Mutational analysis of a nanobody designed against a DUF1573 protein

The target was a DUF1573 domain-containing protein from Seonamhaeicola sediminis.

Target sequence: MRLKILNKIGFFLLILIGCNSDYPEISFSQKIIDIGEIKRDTIIDVSFKFKNIGKEILIIKRITTDCHCTVPKDYVKRIEPNRKGEIKISYHSRGYGYFEQLISVFSNSQKNEELLILKGTVIREN

Starting nanobody, numbered sequentially along the chain: QVQLQESGGGLVQAGGSLRLSCAASGNISSINSMGWYRQAPGKEREFVAAISSGGTTLYADSVKGRFTISRDNAKNTVYLQMNSLKPEDTAVYYCASINGRYWGQGTQVTVSS

In silico complex, binder last:
């Protein structure tokens, strides 16, 4: 009976102590960028700027998009604590009207995945 | 082909809550990330919230802290819990794939003062 009680108390204490907070942490200045009105068949480069506000080296593992129109450019994969980085995206406008494109950024941060949105409107101009 | 069906809209007093549901059917393997959008009369459609297949979320600033997006992958359903509703939240709410390929028909949310 004493051993069972001690084990339960020990288990709760381990849970309450929790995990160490020494992780890289990615902090974007903007997660949603509106590039406004653009013409069809235009290539626009857009930058999502961030900082590693954690205490460990941030490693960007991969960047995925849902569309061939939205392509990640070369980026620095390792960002030291308190250093800035950026995710550059090249967007090629193909259709007309309002668009939104999702970008997923995977890293060794505690959250693992960050979502970014690029939006705008493709207009017809004479 | 994917079909998206919203439900849970209605009339609610300011400060109240509603829960929207979006059931996906068909070839759902062609969609990864889902979201909620809204359009008030005379305004452009705006982003409300998004959720990835892995459960990562993103919110518009205007709803952060009041709205919660979630998903049940086993049921192929995405939810929007809307708390502390304001008259300015009045709109038709749409469920959509984030790439804009698939849209529901929308559900009306009306918040009275």
């Amino acid at each position: 009976m004493r051993l069972k009680i001690l084990n339960k108390i020990g288990f709760f204490l381990l849970i309450l102590i929790g995990c160490n907070s020494d992780y890289p942490e990615i902090s974007f200045s903007q997660k949603i960028i509106d590039i406004g009105e653009i013409k069809r068949d235009t290539i626009i480069d857009v930058s999502f700027k961030f900082k590693n506000i954690g205490k460990e080296i941030l490693i960007i593992k991969r960047i995925t998009t849902d569309c061939h129109c939205t392509v990640p450019k070369d980026y620095v994969k390792r960002i030291e604590p308190n250093r800035k980085g950026e995710i550059k995206i090249s967007y090629h406008s193909r259709g007309y009207g309002y668009f939104e494109q999702l970008i997923s950024v995977f890293s060794n941060s505690q959250k693992n995945e960050e979502l970014l949105i690029l939006k705008g409107t493709v207009i017809r101009e004479n | 082909q994917v079909q998206l069906q919203e439900s849970g809209g209605g009339l609610v007093q300011a400060g109240g809550s509603l829960r929207l549901s979006c059931a996906a059917s068909g070839n759902i393997s062609s969609i990864n990330s889902m979201g909620w959008y809204r359009q008030a009369p005379g305004k452009e459609r705006e982003f409300v919230a998004a959720i990835s297949s892995g459960g990562t979320t993103l919110y518009a600033d205007s709803v952060k802290g009041r709205f919660t997006i979630s998903r049940d992958n086993a049921k192929n359903t995405v939810y929007l819990q809307m708390n502390s509703l304001k008259p300015e939240d009045t709109a038709v709410y749409y469920c959509a794939s984030i790439n804009g390929r698939y849209w529901g028909q929308g559900t009306q949310v009306t918040v009275s003062s």

All structures and effects on binding described here were computed, and none was measured by experiment.

1. The starting design was the first template for mutation. S52R/L58N changed two of its CDR2 residues: Ser52, which hydrogen-bonded to target Glu113 and lay against Leu115, and Leu58, which packed against target Lys31, Ile32, Leu115 and Ile117. The pair was predicted to be severely damaging, and no reliable complex emerged. Polar asparagine may have suited the largely hydrophobic patch poorly, but the two effects could not be separated.

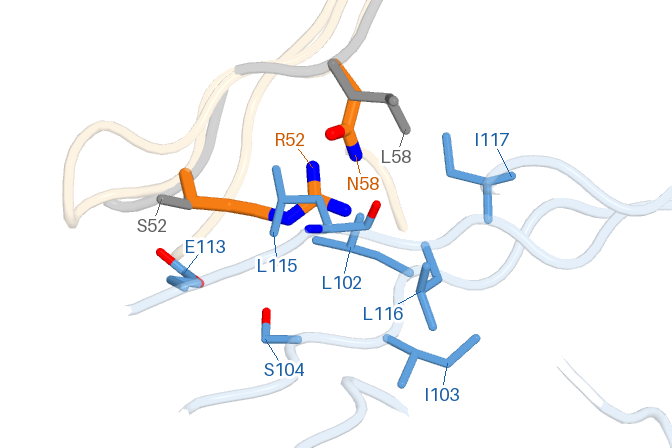
S52R/L58N overlaid on the template's pose near target Leu102, Glu113, Leu115 and Ile117, with old side chains gray, new ones orange and target residues blue. In every panel, a dashed line is a polar contact in that particular model; the text follows the consensus of the predictions, so the two can differ.

2. T57E replaced a CDR2 threonine that only grazed target Lys111 and Leu115. It was predicted to be tolerated, and the template stayed as it was. Glu57 merely brushed Leu115, suggesting that this side chain contributed little to the interface.

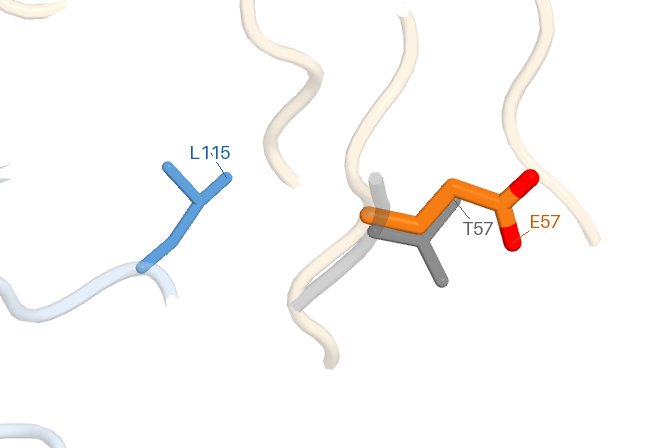
T57E beside target Leu115.

3. S52Y/L58R again altered the serine bonded to target Glu113 and the leucine on the Ile32, Leu115 and Ile117 patch. The prediction was that this mutant would be highly damaging, and its binding mode was uncertain. Tyrosine may have crowded the serine's site, or arginine may have brought an unwelcome charge to a nonpolar surface.

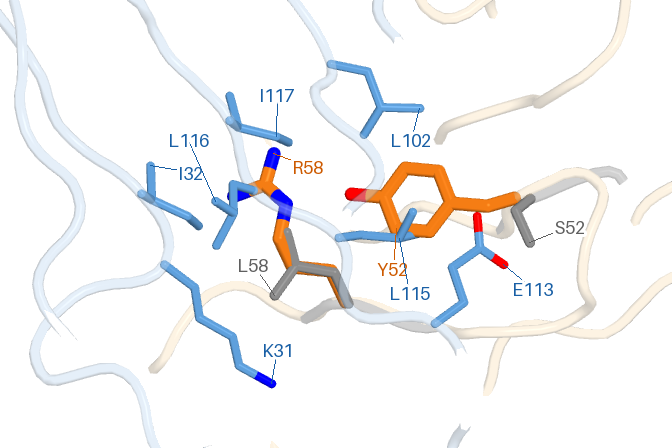
S52Y/L58R overlaid on the template's pose near target Lys31, Ile32, Glu113 and Leu115.

4. In S33F/T56W, aromatic rings replaced CDR1 Ser33, which scarcely reached target Leu102, and CDR2 Thr56, which hydrogen-bonded to target Glu113 and packed against it and Leu115. The combination was predicted to be damaging. The mutant could not be placed with confidence, perhaps because one or both rings were too large.

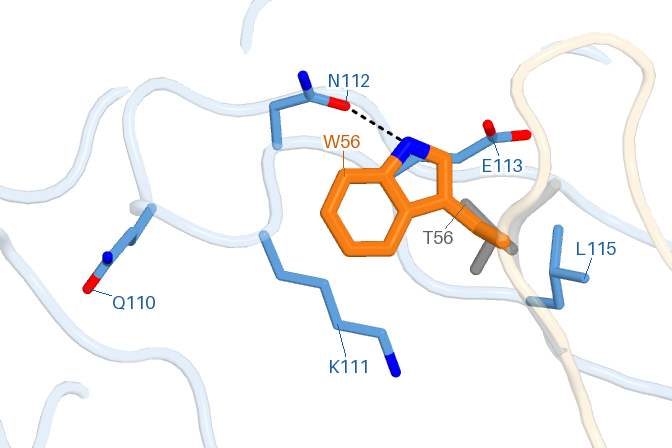
T56W near target Lys111, Asn112, Glu113 and Leu115.

5. T56A alone removed the hydroxyl and methyl groups of the threonine touching target Glu113 and Leu115. This mutation was predicted to be strongly advantageous, and the mutant became the template. Ala56 still packed against both residues but made no hydrogen bond. The contacts alone did not explain the gain, although a smaller side chain might have let the loop settle more comfortably.

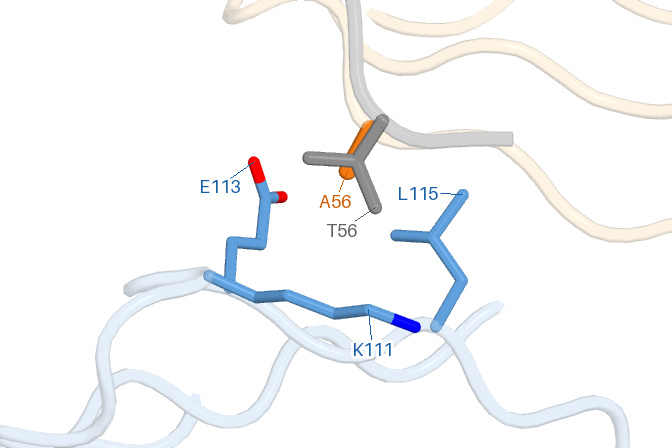
T56A with target Lys111, Glu113 and Leu115.

6. T57D put an acid in place of the nanobody threonine that skimmed target Leu115. Predicted to be tolerated, it left the template unchanged. Asp57 made the same marginal contact and, like glutamate before it, apparently found no partner for its charge.

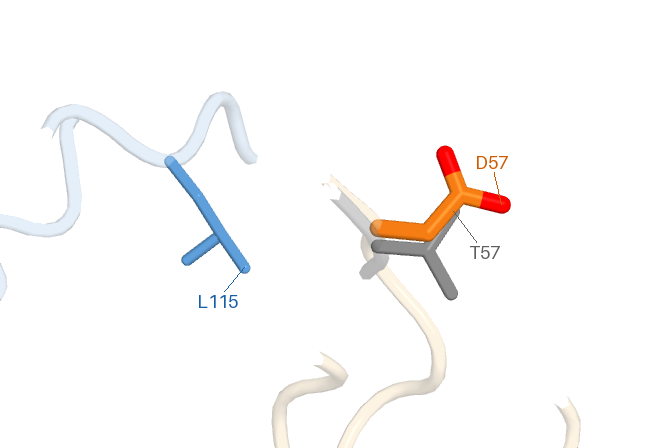
T57D beside target Leu115.

7. L58A shortened the leucine that, in this template, touched target Lys31, Ile32, Leu115, Leu116 and Ile117. The truncation was predicted to be very damaging. Ala58 reached only Leu115 and Ile117, and nanobody Ala56 also lost its packing against Leu115. A larger hydrophobic side chain therefore seemed necessary to cover the patch and hold the neighboring loop in place.

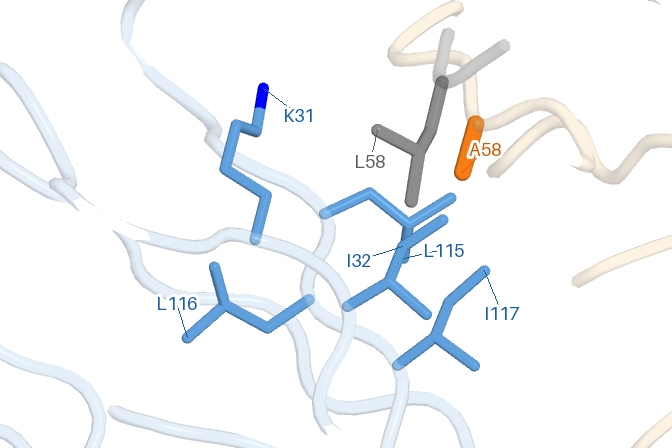
L58A with target Lys31, Ile32, Leu115, Leu116 and Ile117.

8. G54M/N99I changed CDR2 Gly54 and CDR3 Asn99, which lay just within reach of target Glu113 and Asp66, respectively. The mutations were predicted to be tolerated but were not retained. Met54 packed against target Phe106 and Ile99 against Asp66, while nanobody Ile98 lost contact with target Leu102. The gains and the loss may have canceled.

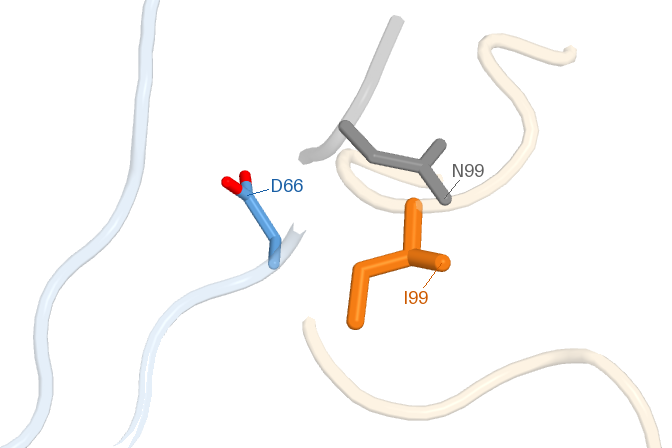
N99I beside target Asp66.

9. L58F/I98H introduced rings at two aliphatic positions: Leu58, on the patch around target Ile32 and Leu115, and CDR3 Ile98, which rested on target Leu102. Together they were predicted to be severely damaging, leaving no dependable model of the complex. Rigid phenylalanine may have fitted badly, or histidine may have been too polar a partner for leucine.

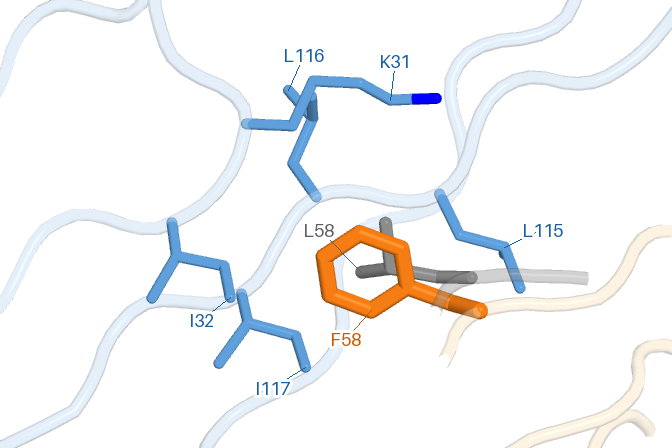
L58F with target Lys31, Ile32, Leu115, Leu116 and Ile117.

10. I98V trimmed one carbon from the isoleucine resting on target Leu102. The change was predicted to be tolerated, with no benefit that warranted keeping it. Val98 still packed against Leu102, so a shorter branched side chain appeared sufficient.

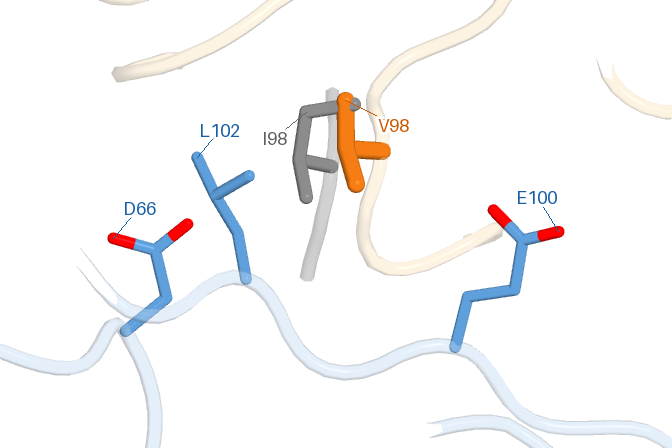
I98V near target Asp66, Glu100 and Leu102.

11. S33K/N99D placed charges at Ser33, then in faint contact with target Asp66 and Leu102, and at Asn99, which grazed Asp66. This mutant was also predicted to be tolerated, and the template stood. Lys33 formed a salt bridge with Asp66 and packed against Leu102, whereas Asp99 had no lasting target contact. The cost of desolvating the lysine, or repulsion between the two aspartates, may have offset the bridge.

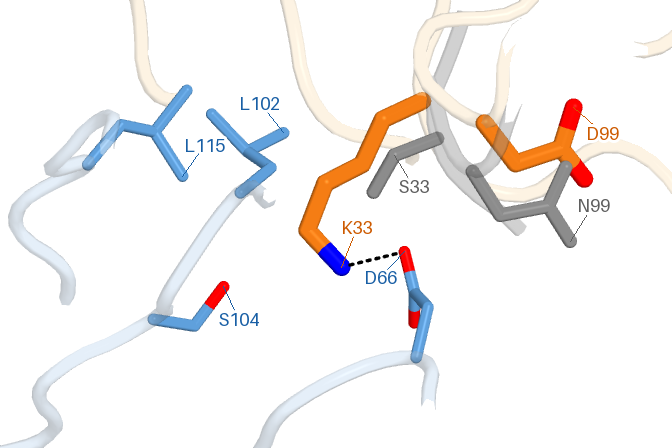
S33K/N99D near target Asp66, Leu102, Ser104 and Leu115.

12. A50T/S52F enlarged CDR2 Ala50, which hardly met target Leu115, and Ser52, the hydrogen-bond partner of target Glu113. A heavily damaging effect was predicted, and the nanobody's placement became uncertain. Phenylalanine had no polar group to offer the glutamate, a plausible cause, though the threonine could also have contributed.

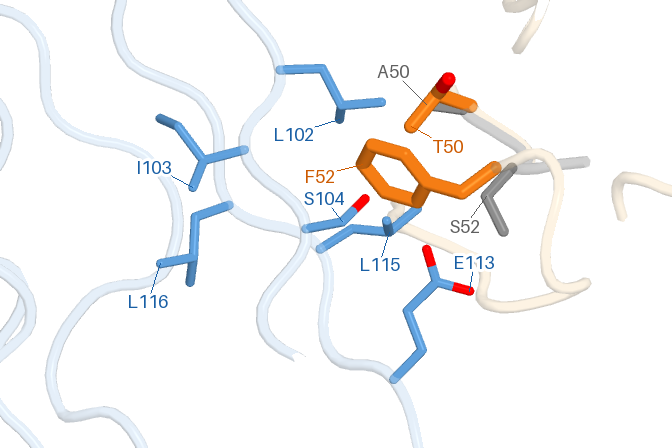
A50T/S52F overlaid on the template's pose near target Leu102, Ser104, Glu113 and Leu115.

13. S52L changed only the serine that bonded to target Glu113 and touched Leu115. Even alone, it was predicted to be severely damaging and gave no trustworthy binding mode. Position 52 probably needed a hydrogen-bond donor, since leucine would have covered the nearby carboxylate without satisfying it.

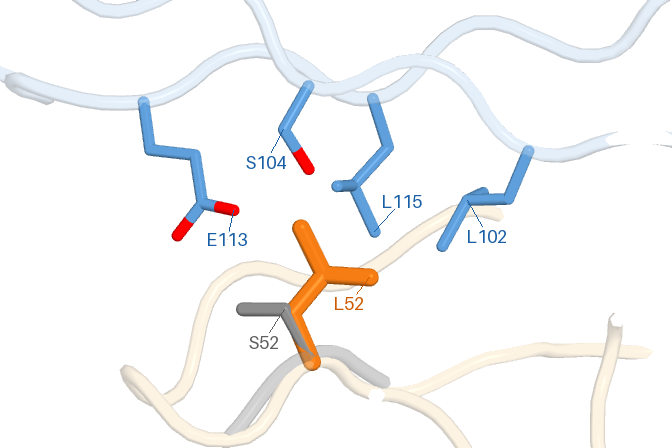
S52L overlaid on the template's pose near target Leu102, Ser104, Glu113 and Leu115.

14. G54L added a hydrophobic side chain where the nanobody's glycine had only approached target Glu113. It was predicted to be tolerated and was not carried forward. Like methionine, Leu54 reached target Phe106, but that contact seemed to be worth little.

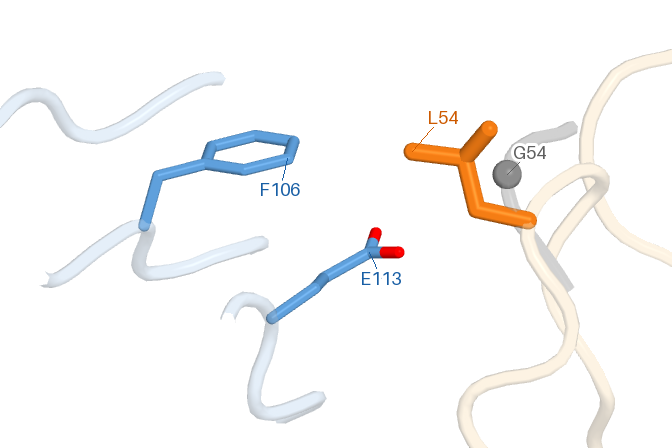
G54L with target Phe106 and Glu113.

15. S52R/L58I combined mutations of Ser52, next to target Glu113 and Leu115, and Leu58, on the hydrophobic patch. The pair was predicted to be advantageous and gave the new template. Arg52 formed salt bridges with target Asp66 and Glu113, hydrogen-bonded to Ser104, and packed against Leu102 and Leu115. Ile58 preserved the leucine's contacts. The arginine's polar network was a likely source of the gain, although neither mutation was tested alone. In hindsight, asparagine at 58 was the more probable liability in mutant 1, although that template also still carried Thr56.

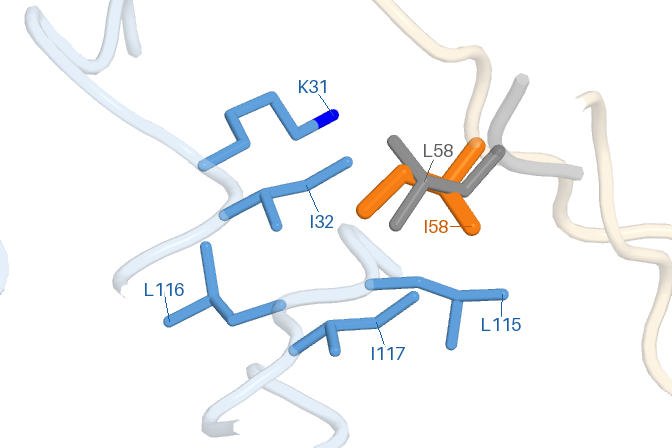
L58I with target Lys31, Ile32, Leu115, Leu116 and Ile117.

16. G54S/T57S put serines at Gly54, which by then had no persistent target contact, and Thr57, which brushed target Lys31 and Leu115. Predicted to be advantageous, this mutant took over as the template. Ser54 gained a hydrogen bond to target Glu113, while Ser57 only skimmed Leu115. The new bond offered a reasonable explanation, but the individual contributions remained unknown.

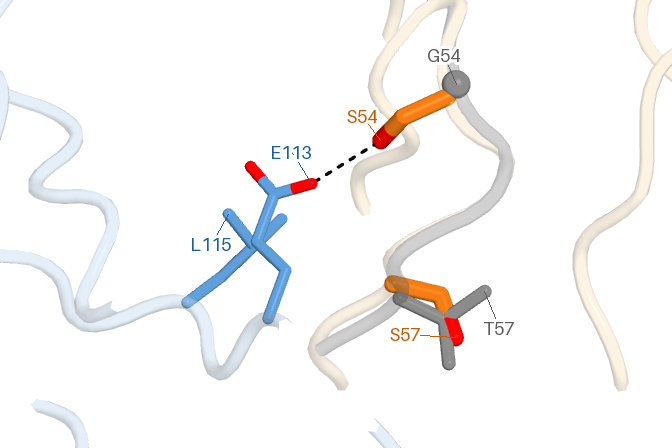
G54S/T57S with target Glu113 and Leu115.

17. R52Y/Y59N replaced the arginine bridging target Asp66 and Glu113, along with CDR2 Tyr59, which lightly touched target Ile32. The double mutation was predicted to be highly damaging, and no convincing complex was obtained. Tyrosine could not form the salt bridges, and its ring may have fitted poorly despite its hydroxyl. An effect of Asn59 could not be excluded.

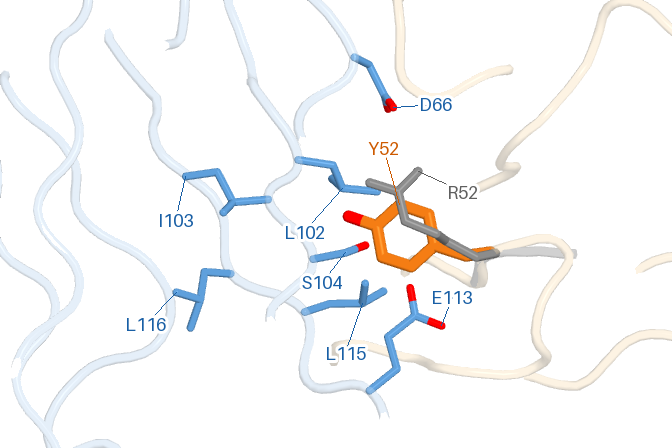
R52Y overlaid on the template's pose near target Asp66, Ser104, Glu113 and Leu115.

18. A56T/I98V restored threonine where Ala56 packed against target Glu113 and Leu115, and shortened Ile98 on target Leu102. This combination was predicted to be damaging. Thr56 kept the packing and regained its hydrogen bond to Glu113, and Val98 still touched Leu102. Because I98V had been neutral in an earlier template, threonine was the likelier cause, in agreement with mutant 5. An additional hydrogen bond thus did not guarantee a better design.

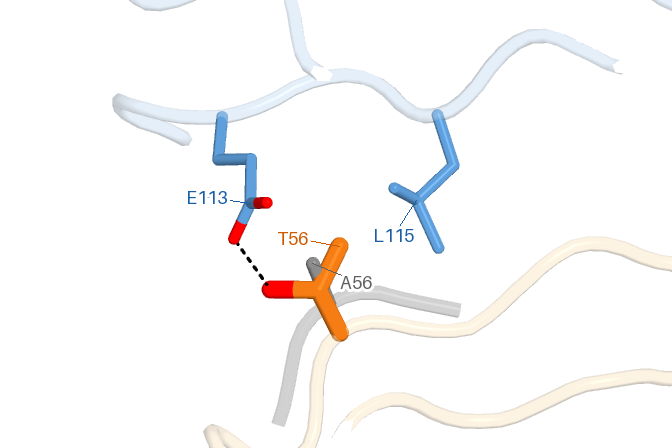
A56T with target Glu113 and Leu115.

The best design overall was mutant 16, which carried S52R/G54S/T56A/T57S/L58I. It was predicted to be far superior to the starting nanobody, and its interface was modeled with confidence.

Final sequence: QVQLQESGGGLVQAGGSLRLSCAASGNISSINSMGWYRQAPGKEREFVAAIRSSGASIYADSVKGRFTISRDNAKNTVYLQMNSLKPEDTAVYYCASINGRYWGQGTQVTVSS

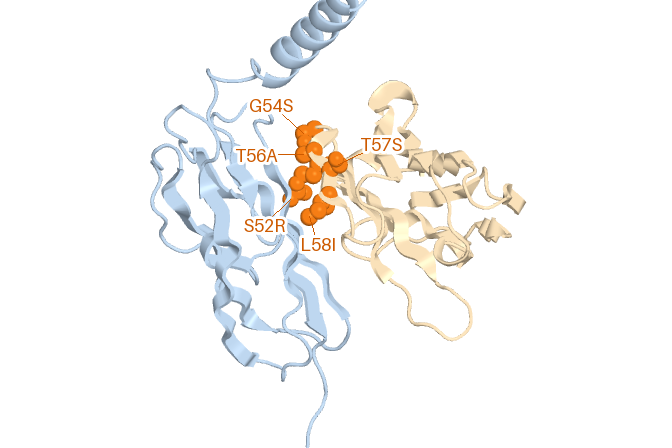
The whole final complex, with the target pale blue, the nanobody pale orange and side chains that differ from the start shown as orange spheres.

The predictions favored a binder that covered the target's hydrophobic strand residues while satisfying the acids beside them. Nanobody CDR2 carried much of this interface. Position 58 called for leucine or isoleucine against target Ile32, Leu115 and Ile117. Position 52 did best with arginine, installed alongside Ile58, reaching target Asp66, Ser104 and Glu113. Small residues suited the loop between them, with alanine at 56 and a serine at 54 that could bond to Glu113. In CDR3, isoleucine or valine at 98 served against target Leu102. Framework Tyr37 hydrogen-bonded to target Glu100, and Phe47 packed against target Ile32, Glu100 and Ile117, although neither was varied.

The predictions argued against leucine at nanobody position 52, threonine at 56 and alanine at 58. On the weaker evidence of double mutants, they also disfavored aromatic rings at any of these three positions and polar or charged residues at 58. Acids at 57 and hydrophobic contacts from 54 to target Phe106 brought no predicted benefit.